# A minibinder against a DUF4312 family protein

The binder covered a surface of a DUF4312 family protein from Eubacteriales where helix and strands lie side by side. Aromatic and aliphatic side chains mingled there with charged ones, and the 90-residue minibinder met them mainly with its own strands.

Target sequence: MDRKQLMEKTRRSLTASGIGKTKDEAFGKALEAMRKQVYKDVEGMILKMEPLEVYLDEVHEEKEIEKFLFLFMPREKWTYKMTFTFVVEISYIARMN

Starting binder: MKLLKFSVTLYIEDKNGKYRTLKREVEVENADAKEIIKKVVDNDDSFILLELQVYENEDDIFVASMKILEKDDDGKYTLQDVFVFIVPIN

Here is the predicted structure of the unmutated complex.
Amino acid sequence: MDRKQLMEKTRRSLTASGIGKTKDEAFGKALEAMRKQVYKDVEGMILKMEPLEVYLDEVHEEKEIEKFLFLFMPREKWTYKMTFTFVVEISYIARMN
Amino acid sequence: MKLLKFSVTLYIEDKNGKYRTLKREVEVENADAKEIIKKVVDNDDSFILLELQVYENEDDIFVASMKILEKDDDGKYTLQDVFVFIVPIN
């Protein structure tokens, strides 16, 4: 009986965004979103996820404007939304249905 | 001589497939992601750098991935896959 290779590899390109008070927080959220999408998209047991390329597609900055009727000093709050594209190579064992 | 300051965040996958984070600040002479990362890893006795890939970006933001050996409390090393996020700070 010949041995069978069960591991498959696929390359996926995934765009994910994150929102945070800092750019690193936004990146961390985008990374988590990318990982969740990989586990949804790949039917099987994931053995390895290897990043091949990472692109920063967009940085969006939003300033929250607050009225200062009860405060003496001006206050500005910044929110960052960052969008990344991750190209990953996924090694997995396909689900046998 | 003027030094550049960077915030470096490591996203390390734990046993459960979740990321734990470590944040460091470093000062370097050049905006070179490889030198920044080596300085962070070399300053920590628990890390040995095995592989490093830098993804080029504009605006002095760097993303990288690396493989490290991380020393646990028993003195054993485990292989870790790490994402690195680098931003300049003043």

Structures and outcomes alike came from a prediction model, with nothing measured in the lab. At each step, a script made changes to the best binder so far, called the parent.

## 1. Glu13Phe

Glu13Phe ranked lower than the starting design, which remained the parent. In the binder's first strand, Glu13 had formed a salt bridge with target Arg35. Phenylalanine packed against Arg35 and Leu31 but could not pair with the charge. The binder also lost Gly17's backbone hydrogen bond to Arg35, and its Tyr19 shifted toward target Glu32. The new packing apparently did not repay those losses.

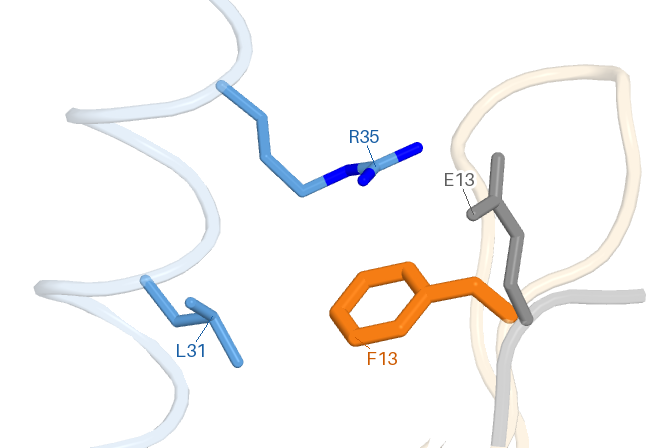
Glu13Phe beside target Leu31 and Arg35, with the old side chain gray, the new one orange and target residues blue. Only one of the repeated predictions is pictured each time, with dashes for its possible hydrogen bonds; the description keeps to bonds found in a majority of the models.

## 2. Lys23His and Gln53Tyr

With Lys23His and Gln53Tyr, the design ranked far lower and was dropped. Binder Lys23, in the second strand, had paired with target Asp24, while Gln53, in the third, had hydrogen-bonded to the backbone of target Leu52. Histidine is mostly uncharged and tyrosine is bulky, so either might have disrupted a polar link. No reliable complex emerged to show which.

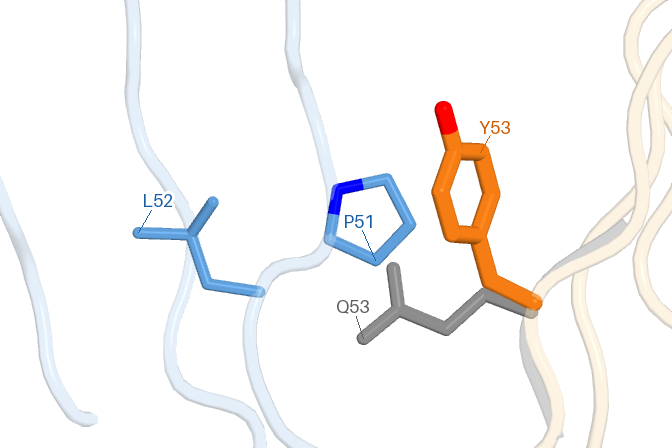
Gln53Tyr near target Pro51 and Leu52.

## 3. Glu13Lys and Tyr19Thr

Glu13Lys with Tyr19Thr also ranked far lower, leaving the parent in place and the binder's position uncertain. Both original residues had touched target Arg35. Lysine would bring a like charge to it, and threonine would lack the reach of the second-strand Tyr19 ring, which had also covered target Leu31.

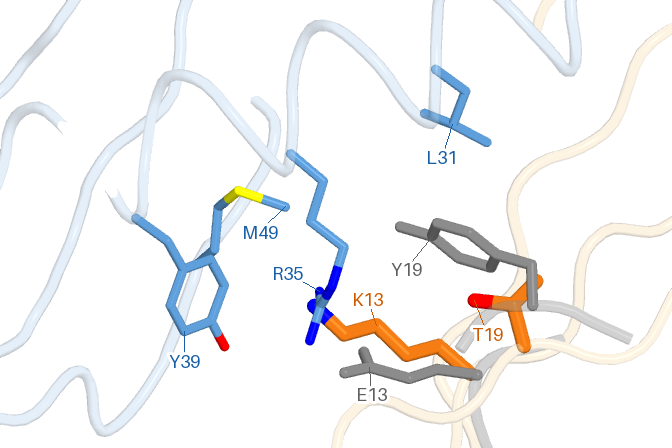
Glu13Lys and Tyr19Thr laid onto the parent's pose, with target Leu31, Arg35, Tyr39 and Met49.

## 4. Phe83Gln and Phe85Tyr

Combining Phe83Gln and Phe85Tyr gave a far lower rank and no credible docking, so neither was kept. In the binder's fifth strand, Phe83 had rested on target Phe27, Leu31 and Pro51, and Phe85 on target Lys23, Asp24, Phe27 and Met82. Both changes added polar groups, which are costly to bury without hydrogen-bond partners.

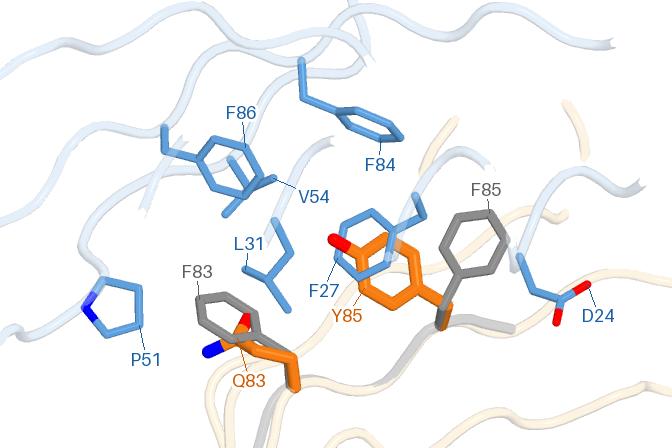
Phe83Gln and Phe85Tyr overlaid on the parent's pose, near target Phe27, Leu31, Pro51 and Phe84.

## 5. Tyr11Leu and Lys67Glu

The variant carrying Tyr11Leu and Lys67Glu ranked far lower and was discarded. The model could not place it with confidence. Tyr11, in the first strand, had lain over target Phe27, Gly28 and Leu31 and hydrogen-bonded to the Asp24 backbone. Leucine offered neither a flat ring nor a hydroxyl. In the fourth strand, Lys67Glu would turn a salt bridge with target Glu50 into repulsion.

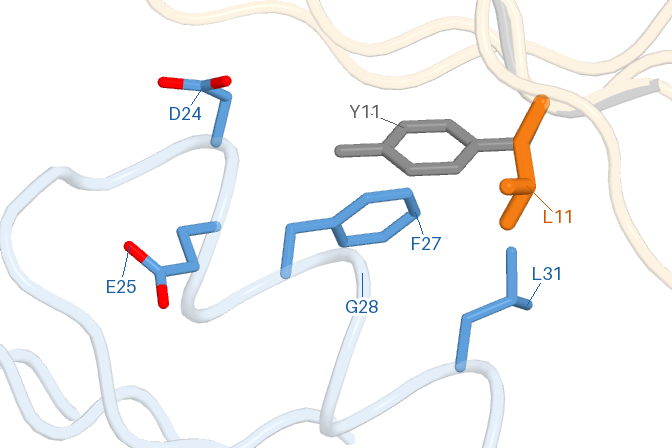
Tyr11Leu placed on the parent's pose, beside target Asp24, Phe27, Gly28 and Leu31.

## 6. Val63Leu and Ser65Val

Val63Leu and Ser65Val together ranked higher, and this design became the parent. Both sat in the fourth strand. Leu63 kept valine's contacts with target Phe27 and Val54 and reached on to target Tyr55, Leu56 and Phe84. Ser65 had only grazed target Pro51, whereas Val65 packed against Pro51, Leu52 and Glu53. Fuller nonpolar coverage of the target's strands probably helped, though neither change was tested alone.

Elsewhere, binder Glu13 traded its Arg35 salt bridge for a hydrogen bond to the backbone of target Met49, and Gly17 lost its bond to Arg35.

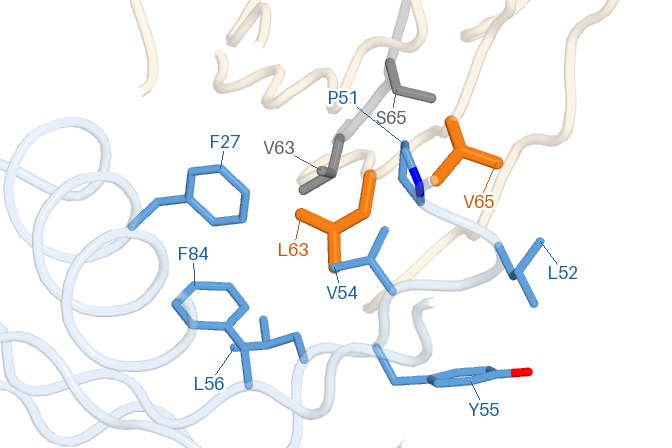
Val63Leu and Ser65Val against target Phe27, Pro51, Leu52, Val54, Tyr55, Leu56 and Phe84.

## 7. Tyr11Glu

Tyr11Glu alone ranked far lower than the new parent and was set aside, with no dependable pose. It replaced the ring over target Phe27, Gly28 and Leu31 with a carboxylate, close to the acidic Asp24. Lost packing and a poorly accommodated charge were both plausible causes.

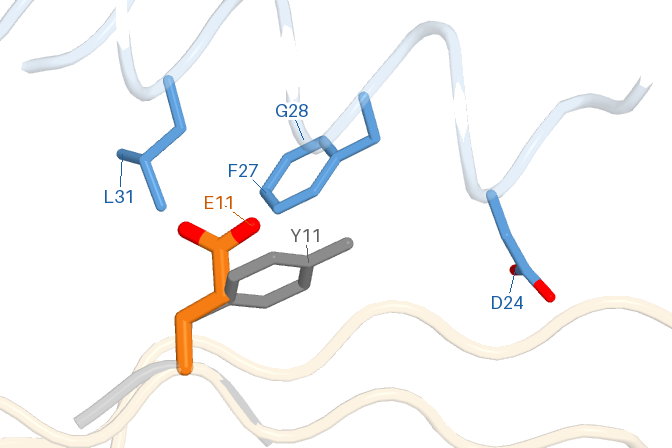
Tyr11Glu modelled on the parent's pose, with target Asp24, Phe27, Gly28 and Leu31.

## 8. Gly17Asn and Phe85Tyr

Pairing Gly17Asn with Phe85Tyr ranked far lower, and the parent stood. No trustworthy complex was predicted. Gly17, in a binder loop, had only brushed target Arg35 and Tyr39, though glycine can matter for a loop's shape. Phe85 had been surrounded by target Lys23, Asp24, Phe27, Met82 and Phe84, perhaps leaving little room for a hydroxyl.

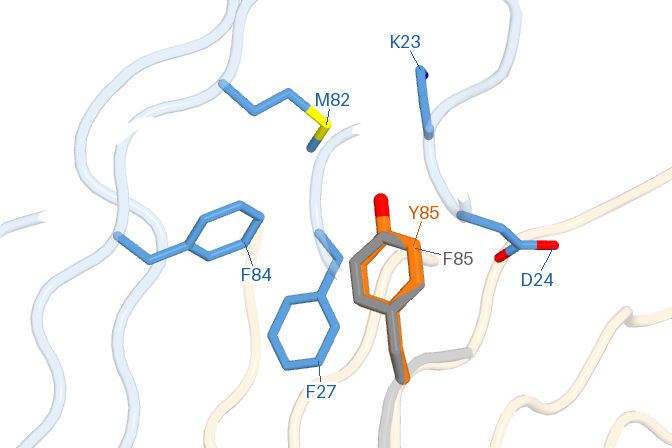
Phe85Tyr superposed on the parent's pose, among target Lys23, Asp24, Phe27, Met82 and Phe84.

## 9. Lys23Gln and Leu63Asn

Lys23Gln plus Leu63Asn ranked far lower and went no further. The binder's placement was again unresolved. Glutamine removed the charge that had paired with target Asp24, and asparagine put a polar amide where leucine had met target Phe27, Val54, Leu56 and Phe84. Either could account for the fall.

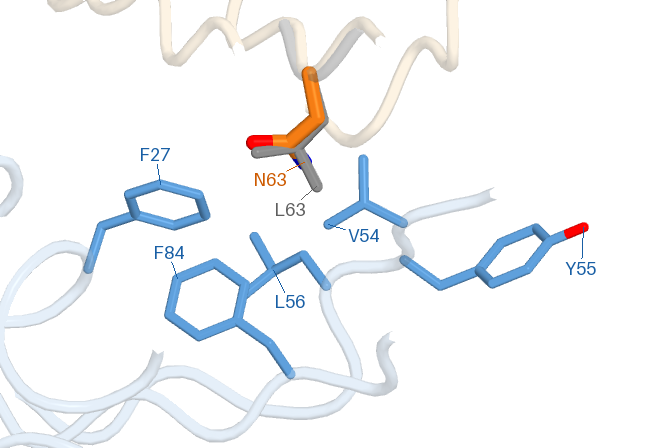
Leu63Asn set onto the parent's pose, facing target Phe27, Val54, Tyr55, Leu56 and Phe84.

## 10. Lys23Arg and Ala64Ile

Lys23Arg and Ala64Ile produced a far lower rank and were not retained. Arginine preserved the salt bridge to target Asp24, and fourth-strand Ile64, like alanine, made only glancing contact with target Val54. Binder Val87 lost its packing on target Lys23, but two hydrogen bonds appeared elsewhere. The contacts did not explain so large a drop.

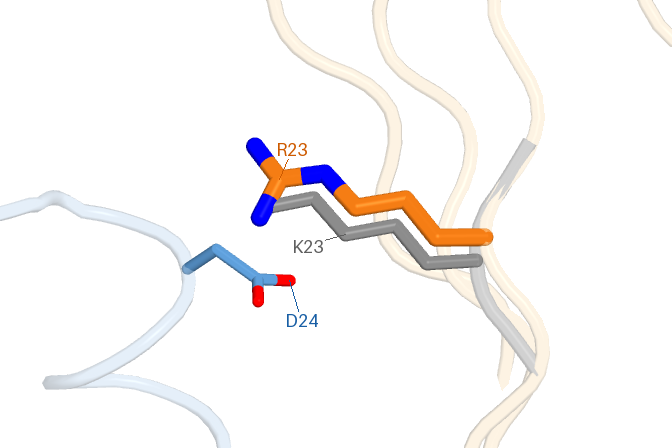
Lys23Arg next to target Asp24.

## 11. Tyr19Leu and Phe83Ala

A design with Tyr19Leu and Phe83Ala ranked far lower and was rejected, lacking a convincing docked structure. Tyr19 had covered target Leu31 and Arg35, and Phe83 had filled the space among target Leu31, Pro51, Val54 and Phe86. Both replacements were nonpolar but smaller, suggesting that size or ring shape mattered at one site or both.

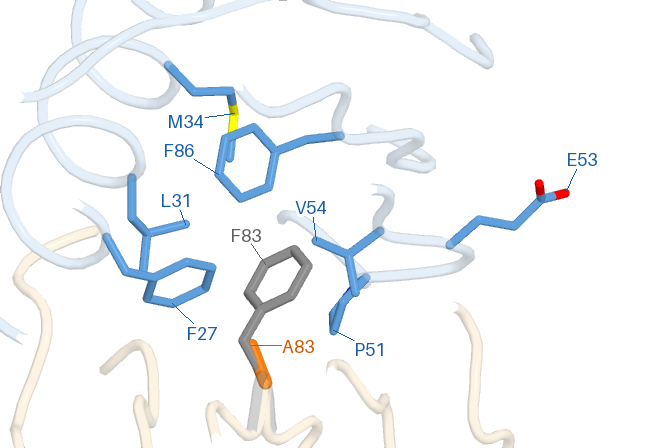
Phe83Ala laid over the parent's pose, with target Leu31, Pro51, Val54 and Phe86.

## 12. Glu58Lys and Val82Ala

Glu58Lys with Val82Ala ranked higher and supplied the next parent. Position 58, in the third strand, made no stable contact with the target as either residue, and position 82, in the fifth, stayed at the fringe of target Pro51. Neighbouring binder Phe83 gained packing on target Val88. A subtle repositioning may have helped, but the contacts gave no clear cause.

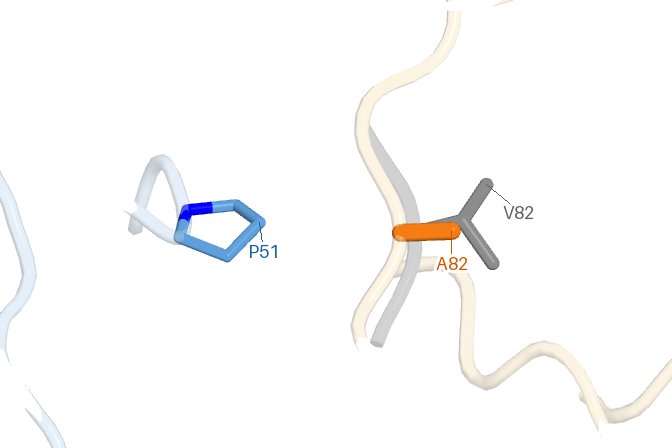
Val82Ala near target Pro51.

## 13. Lys23Arg and Phe85Tyr

Together, Lys23Arg and Phe85Tyr ranked far lower, yielded no reliable pose and were abandoned. Each enlarged a binder residue touching target Asp24: Lys23 had formed the salt bridge, and Phe85 had packed there and against target Lys23 and Phe27. All three designs containing Phe85Tyr had fallen sharply, but each carried a second change, so the hydroxyl remained only a suspect.

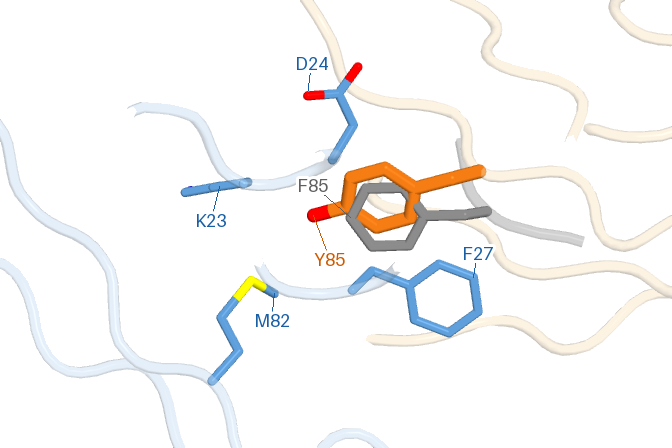
Phe85Tyr with target Lys23, Asp24, Phe27 and Met82.

## 14. Glu13Phe

On this parent, Glu13Phe ranked higher and was carried forward. The ring gave up glutamate's hydrogen bond to the target Met49 backbone and packed among target Leu31, Met49 and Pro51. Binder Asn16 gained backbone hydrogen bonds with target Tyr39 and Leu47, and binder Tyr19 bonded to target Glu32.

The same change had ranked lower in step 1. The likely difference was that the Arg35 salt bridge had already gone in step 6, so phenylalanine sacrificed less and found a more nonpolar site.

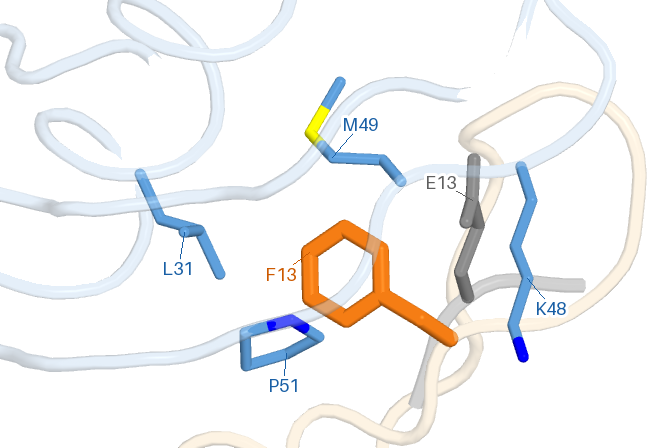
Glu13Phe beside target Leu31, Lys48, Met49 and Pro51.

## 15. Tyr11Arg and Ala64Ile

Introducing Tyr11Arg and Ala64Ile left the design ranked far lower, with its docking in doubt, and the parent was kept. Arginine put a flexible, charged side chain where the ring had covered target Phe27, Gly28 and Leu31. That fitted the earlier losses at position 11, although Ala64Ile, at the edge of target Val54, had also accompanied a large drop in step 10.

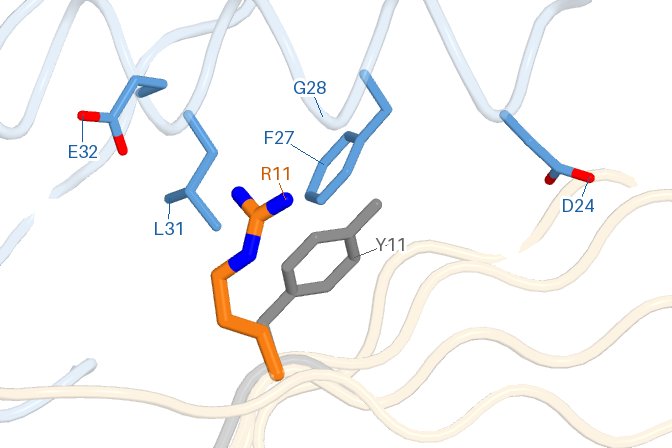
Tyr11Arg overlaid on the parent's pose, near target Asp24, Phe27, Gly28, Leu31 and Glu32.

## 16. Tyr55Val and Asp60Pro

Tyr55Val combined with Asp60Pro ranked far lower and was not adopted. Binder Tyr55, in the third strand, had hydrogen-bonded to the target Leu52 backbone and packed along target Glu53, Val54 and Tyr55. Valine kept only the last contact. Pro60 lightly touched target Lys23 and Leu56 from a loop where aspartate had made no lasting contact, and binder Ser7 lost its bond to target Asp24. The shorter side chain, a stiffer loop or both may have been responsible.

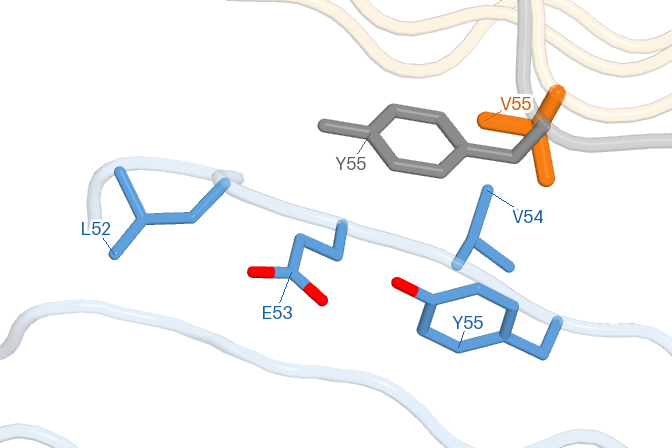
Tyr55Val along target Leu52, Glu53, Val54 and Tyr55.

## The best design

The design from step 14 was the best overall, ranking far higher than the start with a confidently predicted interface. It carried Glu13Phe, Glu58Lys, Val63Leu, Ser65Val and Val82Ala.

Final binder: MKLLKFSVTLYIFDKNGKYRTLKREVEVENADAKEIIKKVVDNDDSFILLELQVYENKDDIFLAVMKILEKDDDGKYTLQDAFVFIVPIN

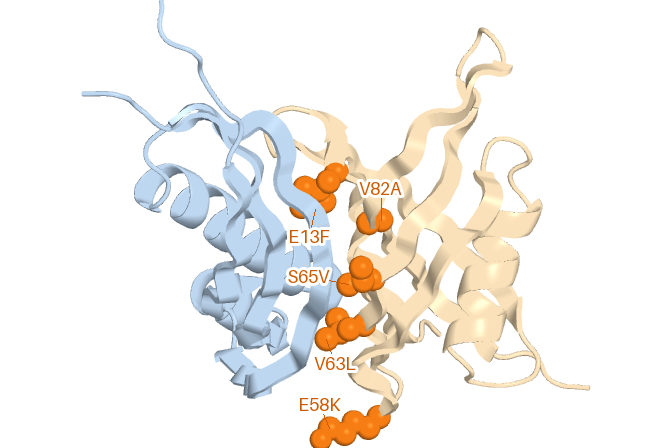
The final complex, with the target pale blue, the binder pale orange and side chains differing from the start as orange spheres.

## What the target wants from a binder

The predictions favored broad nonpolar coverage of target Phe27, Leu31 and the strand around Pro51 and Val54. Binder Tyr11, Phe83 and Phe85 supplied rings, with Leu63 and Val65 filling in alongside. Phenylalanine was favored at position 13 once its salt bridge had gone and it could reach target Met49 and Pro51. Around this core, the best design kept Tyr19 and Tyr55 for both packing and hydrogen bonds, and paired Lys23 and Lys67 with target Asp24 and Glu50.

The models argued against shrinking those rings, adding polar or charged groups to the core, and altering the two lysines. Most of that evidence came from paired changes, and the clearest single warning was against replacing Tyr11 with an acid.